Interviewer: The target is a bacterial DUF4365 domain-containing protein, or possibly one domain of it: MTIRQSRPYIIGRRGELIAELFLQDLNPSFVAKPTTDFGYDFFVGFPNSDGGINNYAVQVKATERPVPSSVPISTTIYERLTHSNIPALLLVIDVKQNRLFYSWLKSESTGGSRKVNTIMVPVKEIDDVAEEELRKLLAG

The starting design is a 63-residue minibinder: MRLRVRFYRVDDDGNLLSDKPISTMYFDPDNDDEILYEIIELLMKPHEKHYGTKIKYTIEEVD

Where do they meet?

Designer: The site centers on target strand residues S29, F30, A32, F43, I53 and N55, bordered by loops carrying P34, F38 and I86. The binder lays its first helix across this largely hydrophobic surface, while its second strand hydrogen-bonds to the backbone of target I53. All structures here, and all judgments of whether binding rises, falls or holds, are computed rather than measured.

Interviewer: Take N31V, L43M and H47F. Binder loop residue N31 grazes target H83. In the helix, L43 rests on target F30 and F43, and H47 on F30 and I53. Is this variant predicted to bind less well than the starting design?

Designer: Yes, weaker binding is predicted, and the variant has no reliable placement on the target. Greater hydrophobic character may not make up for altered shape, though no mutation can be singled out.

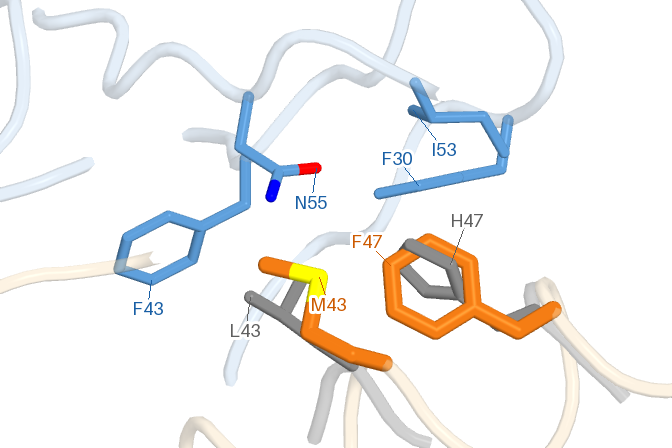
L43M and H47F near target F30, F43, I53 and N55, with old side chains gray, new ones orange and target residues blue. These views use one predicted model apiece and draw its polar contacts as dashes; the discussion ignores those that don't recur across predictions.

Interviewer: Binder strand residue S23 hydrogen-bonds to target N55, while helix residue E38 hydrogen-bonds to target T36 and leans on F38. How do S23E and E38Q alter the interaction?

Designer: It is predicted to be greatly diminished, with no dependable bound arrangement. A long, charged glutamate may be unable to reproduce serine's short hydrogen bond, but E38Q could also contribute.

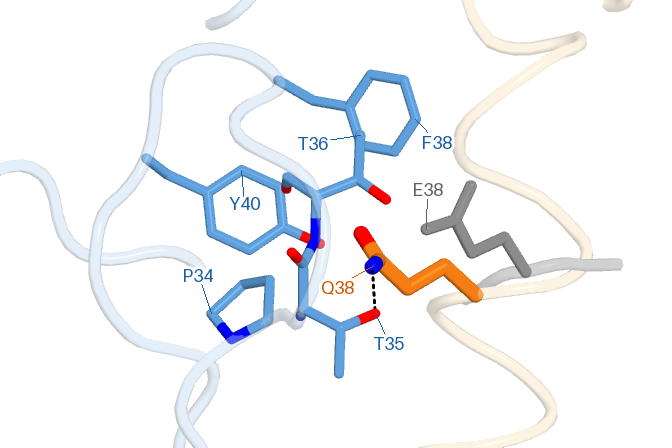
E38Q beside target P34, T35, T36, F38 and Y40.

Interviewer: M25, on the binder's second strand, lies against target N55. Is M25T an upgrade?

Designer: No, it's a large predicted downgrade, and this mutation alone leaves the docking uncertain. Threonine is short, branched and polar, so it probably cannot cover the surface that flexible methionine reaches.

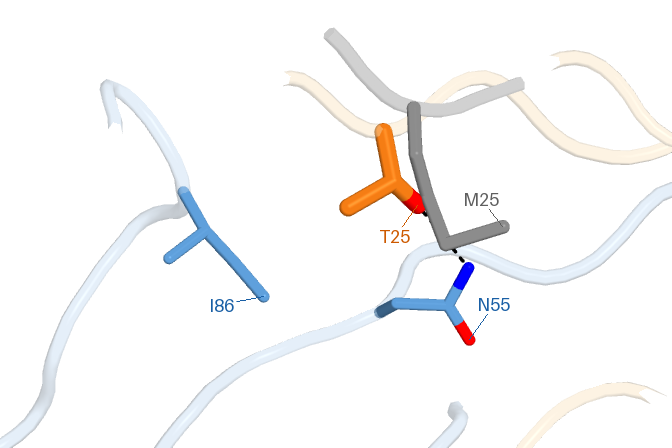
M25T with target N55 and I86.

Interviewer: Consider F27L, L43Y and P46F. Binder F27 touches target I86, L43 touches target F30 and F43, and P46 touches F30. Would you expect this variant to bind less well?

Designer: Yes, much weaker binding is expected, with no trustworthy pose. Two new rings might crowd target F30 while leucine offers I86 less surface, but the effects cannot be separated.

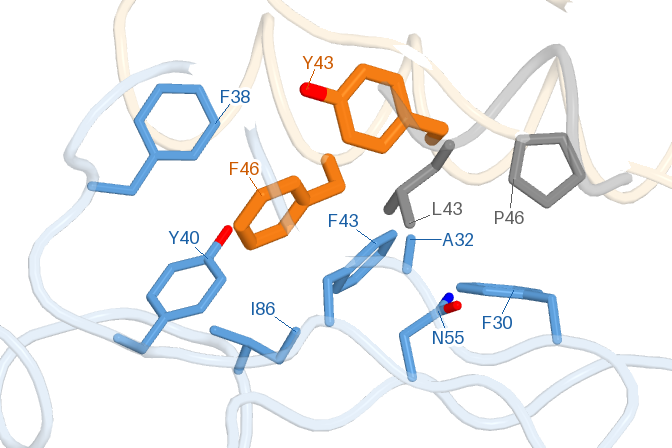
L43Y and P46F among target F30, A32, F38, Y40, F43, N55 and I86.

Interviewer: Binder S23 bonds to target N55, and I39 nestles against target F38 and F43. Binder Y51 covers target I53 and hydrogen-bonds to the backbone of G51. What do S23I, I39V and Y51L do?

Designer: They diminish the predicted interaction, and the binder's position becomes unclear. Two hydrogen-bonding hydroxyls disappear and a hydrophobic side chain shrinks, any of which could matter.

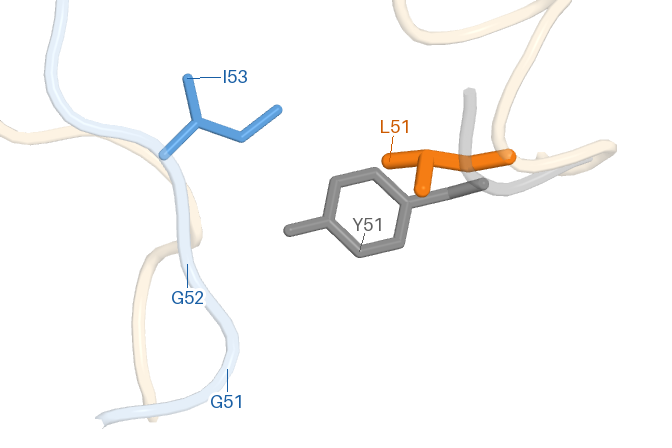
Y51L near target G51, G52 and I53, with the variant laid onto the earlier design's pose.

Interviewer: In the binder helix, E38 meets target T36 and F38, P46 meets F30, and H50 meets S29 and I53. Is the combination E38S, P46E and H50V an upgrade?

Designer: Yes, it's a predicted upgrade and becomes the running best. S38 keeps target F38 but gives up the T36 bond. E46 reaches target F30 and A32, and V50 adds F30 to S29 and I53, though binder L43 loses target F43. Removing proline may steady the helix, and valine may suit the hydrophobic patch, but the credit belongs to the set.

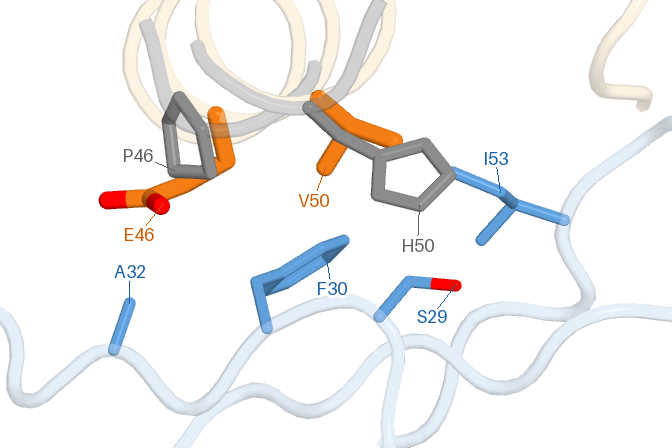
H50V and P46E against target S29, F30, A32 and I53.

Interviewer: Binder S38 now sits against target F38. Would you expect S38N to bind less well than the running best?

Designer: No, comparable binding is predicted, so serine stays. Asparagine keeps that contact, and binder L42 picks up target A32. Either small polar residue seems adequate here.

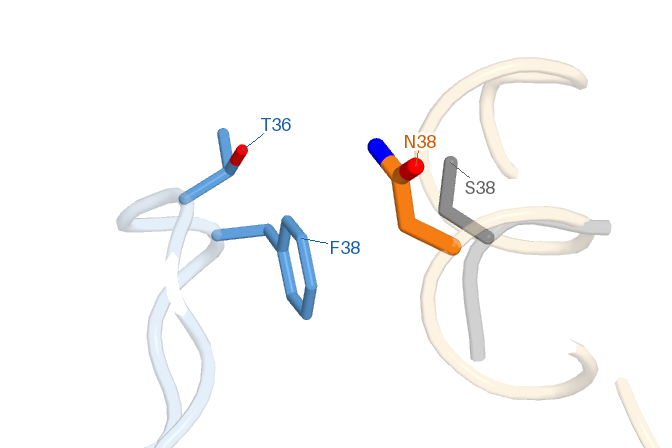
S38N next to target T36 and F38.

Interviewer: Binder M25 contacts target N55, E46 contacts F30 and A32, and Y51 contacts G51 and I53. How do M25A, E46K and Y51Q change things?

Designer: The modelled interaction is sharply diminished, and no convincing complex emerges. Shortening M25 could suffice, given the threonine result, but the variant also reverses a charge and removes a ring.

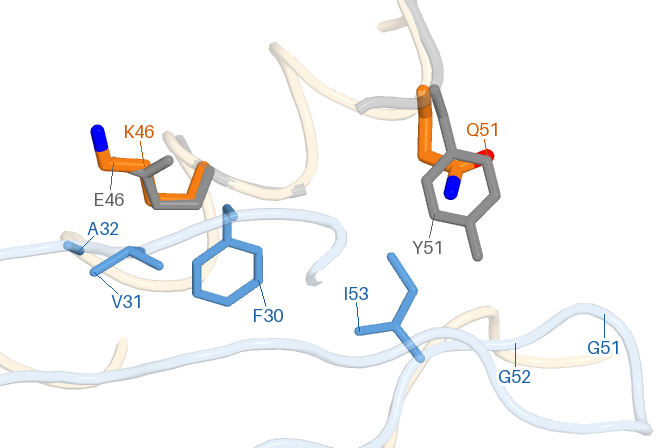
E46K and Y51Q with target F30, V31, A32, G51, G52 and I53.

Interviewer: Is E46G an upgrade on its own, replacing the binder glutamate that lies across target F30 and A32?

Designer: No, it's a large predicted downgrade. Glycine only brushes F30 and loses A32. Glutamate's methylene groups probably supply useful packing, and glycine may also loosen the helix.

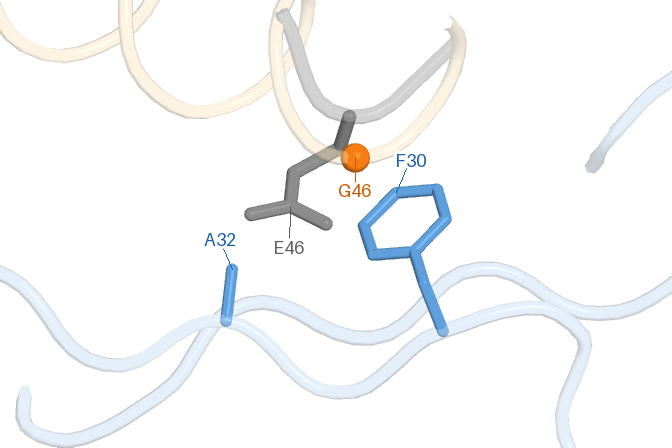
E46G beside target F30 and A32.

Interviewer: Binder loop residue D32 hydrogen-bonds to target N85. Would you expect D32E to weaken binding?

Designer: No, similar binding is expected, and it isn't kept. The longer acid bonds to target Y40 instead, while binder N31 gains a backbone hydrogen bond with N85. This edge apparently accepts alternative polar pairings.

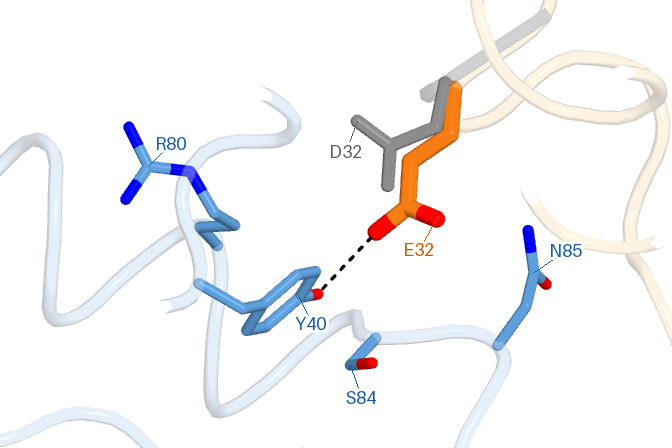
D32E near target Y40, R80, S84 and N85.

Interviewer: Binder N31 skims target H83 and S84, S38 touches target F38, and L43 touches F30. What is the effect of N31K, S38E and L43K?

Designer: The predicted interaction is greatly diminished, with no credible docking. Glutamate occupied position 38 at the start, so I suspect the lysines more, particularly a charge replacing leucine against target F30. That remains an inference.

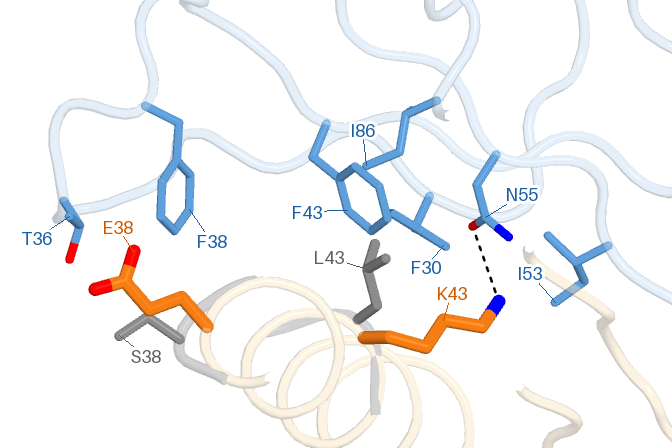
L43K and S38E amid target F30, T36, F38, F43, I53, N55 and I86.

Interviewer: Binder I22 pairs backbone to backbone with target I53. Is I22V an upgrade?

Designer: Yes, it's a predicted upgrade and the new running best. The backbone bond persists, and valine, like isoleucine, suits a strand. The contacts don't explain the gain.

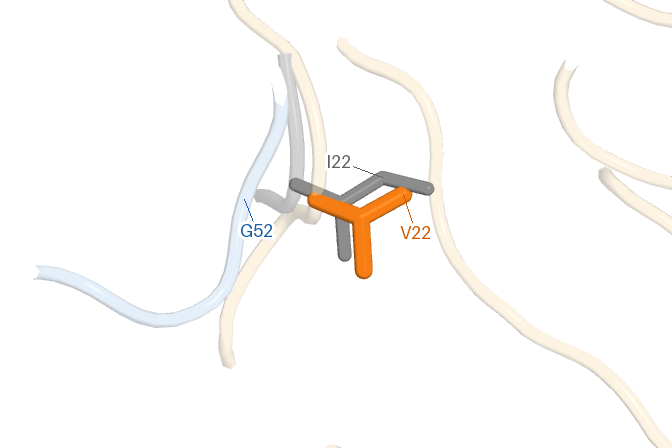
I22V beside target G52.

Interviewer: Binder Y51 still bonds to the target G51 backbone and covers I53. Is Y51E expected to bind less well than the running best?

Designer: Yes, weaker binding is predicted. Glutamate loses the hydrogen bond and hardly reaches I53. Tyrosine seems to do two jobs: its ring covers a hydrophobic side chain, and its hydroxyl can donate a bond that a charged carboxylate cannot.

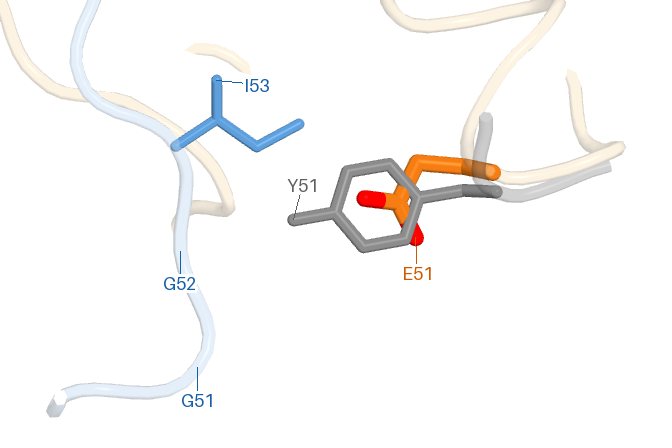
Y51E with target G51, G52 and I53.

Interviewer: Binder loop residue D28 grazes target N85, and helix residue E34 has no lasting target contact. How do D28A and E34V alter the interaction?

Designer: It is predicted to be enhanced, and both join the running best. A28 lightly touches target H83 and N85, and V34 still has no steady partner. Binder I35 loses its hold on target F38, and V50 loses F30. Shedding two negative charges might help, but the contacts offer no explanation.

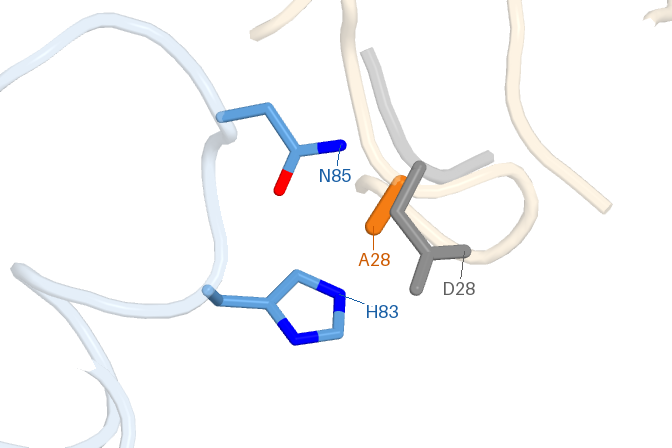
D28A near target H83 and N85.

Interviewer: In the binder helix, S38 meets target F38, I39 meets target F38 and F43, and L42 meets target P34 and F43. Is S38V with I39V and L42K an upgrade?

Designer: No, it's a steep predicted downgrade. V38 has no stable contact, and V39 and K42 keep only target F43, although binder I35 regains target F38. Thinner packing and a charge on this hydrophobic patch are plausible causes, neither tested alone.

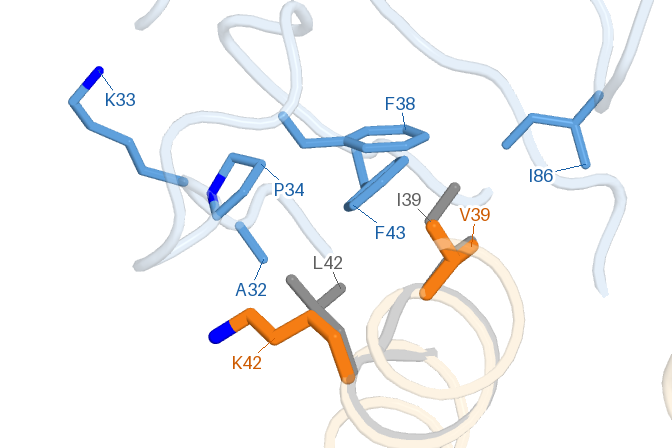
L42K and I39V among target A32, K33, P34, F38, F43 and I86.

Interviewer: Binder N31 only brushes target H83 and S84, and I35 only brushes target F38. Would you expect N31M with I35M to bind less well?

Designer: No, comparable binding is expected, so the running best stands. M31 settles against target S84, M35 against target F38, and binder L42 gains A32. Extra contact at the rim evidently need not bring a benefit.

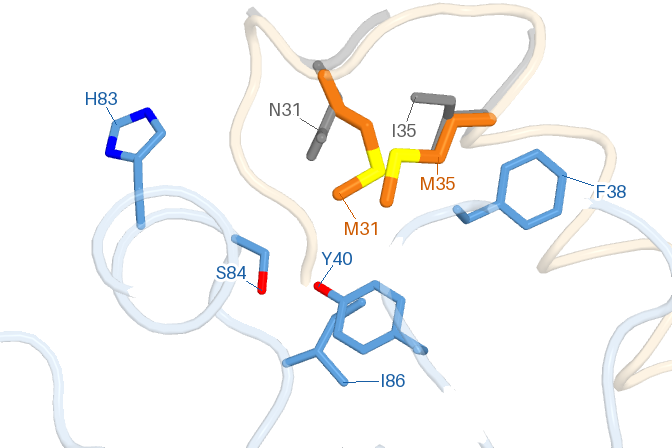
N31M and I35M with target F38, Y40, H83, S84 and I86.

Interviewer: Binder strand residue Y26 skims target S84, N85 and I86. L42 rests on target P34 and F43, and V50 on S29 and I53. What do Y26F, L42Y and V50A do?

Designer: They greatly diminish the predicted interaction. F26 lies against target N85 and Y42 adds A32, but A50 scarcely reaches S29 and I53. Lost coverage there, or an awkward fit for tyrosine, may outweigh the additions.

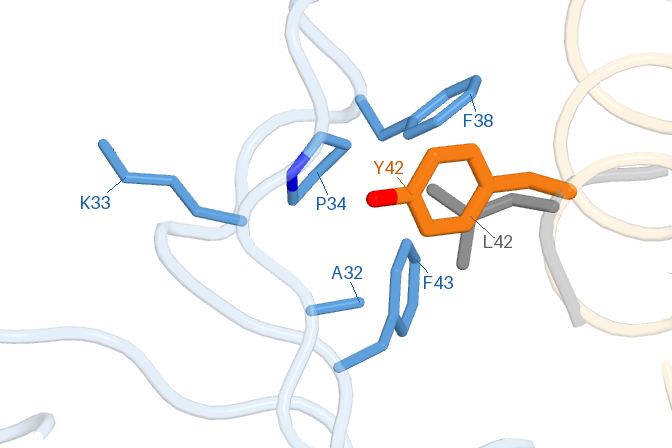
L42Y against target A32, K33, P34, F38 and F43.

Interviewer: Is M25V an upgrade, replacing the binder methionine that lies against target N55?

Designer: No, it's a predicted downgrade. Valine still touches N55, and binder L42 and V50 gain target A32 and F30 respectively. However, binder K20 loses its packing with target D50, and L43 with target F43. As with threonine, a short branched side chain seems a poor substitute, perhaps shifting how the binder sits.

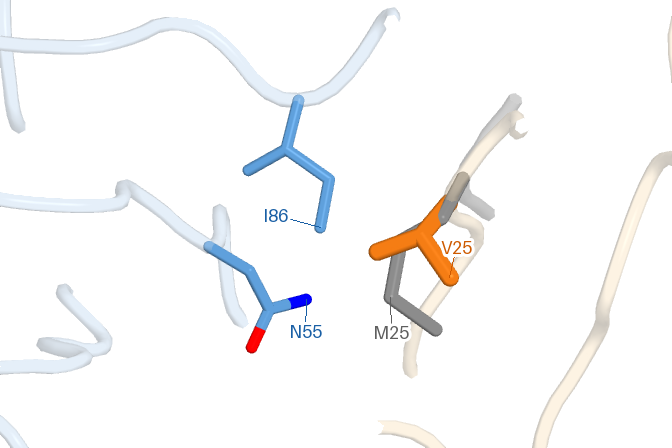
M25V with target N55 and I86.

Interviewer: Binder loop residue K20 forms a salt bridge with target D50, M25 touches N55, and Y51 engages G51 and I53. Is the variant with K20Y, M25V and Y51Q predicted to bind less well?

Designer: Yes, far weaker binding is predicted. Y20 has no steady partner, V25 shifts to target I86, and Q51 loses G51 and barely meets I53. Binder R2, H47 and V50 gain target N85, N55 and F30 respectively, apparently without compensating. The drop exceeds that of M25V alone, suggesting that the salt bridge, the tyrosine or both matter.

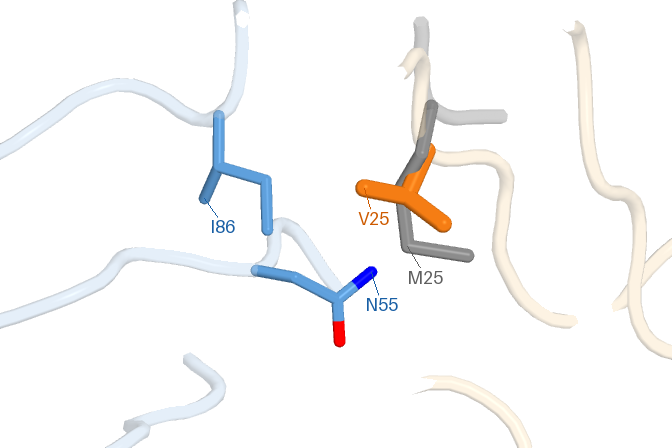
M25V, in this combined variant, near target N55 and I86.

Interviewer: Which design is best overall?

Designer: The one carrying I22V, D28A, E34V, E38S, P46E and H50V. It has a confidently modelled interface and is predicted to bind far better than the start: MRLRVRFYRVDDDGNLLSDKPVSTMYFAPDNDDVILYSIIELLMKEHEKVYGTKIKYTIEEVD

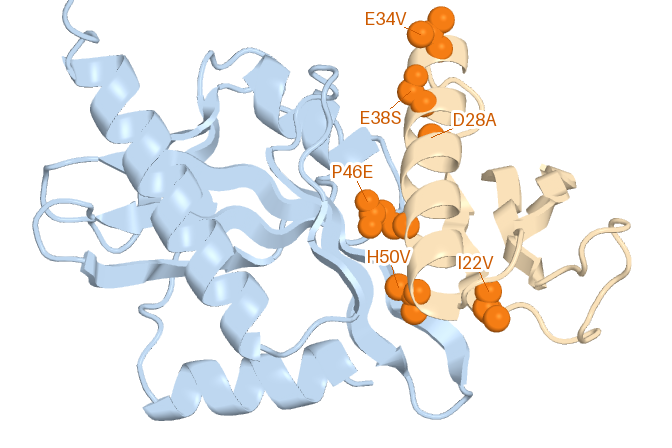
The whole final complex, with the target pale blue, the binder pale orange and side chains that differ from the start as orange spheres.

Interviewer: What does this target want from a binder?

Designer: The predictions favor a strand paired with target I53, with valine at binder position 22, serine at 23 bonding to I53 and N55, long methionine at 25 against N55, and F27 against I86. Alongside it, they favor a helix presenting hydrophobic I39, L42 and L43 to the patch formed by target F30, P34, F38 and F43. Binder E46, H47 and V50 extend that cover from target A32 to I53, and Y51 supplies both a ring and a hydrogen bond. At the edges, binder K20 pairs with target D50 and D30 with H83, while serine or asparagine serves at binder position 38.

The clearest things to avoid, from single mutations, are short branched residues at binder position 25, glycine at 46 and glutamate at 51. Lysines or larger rings at 42 and 43 also look unfavorable, though that evidence comes only from combinations.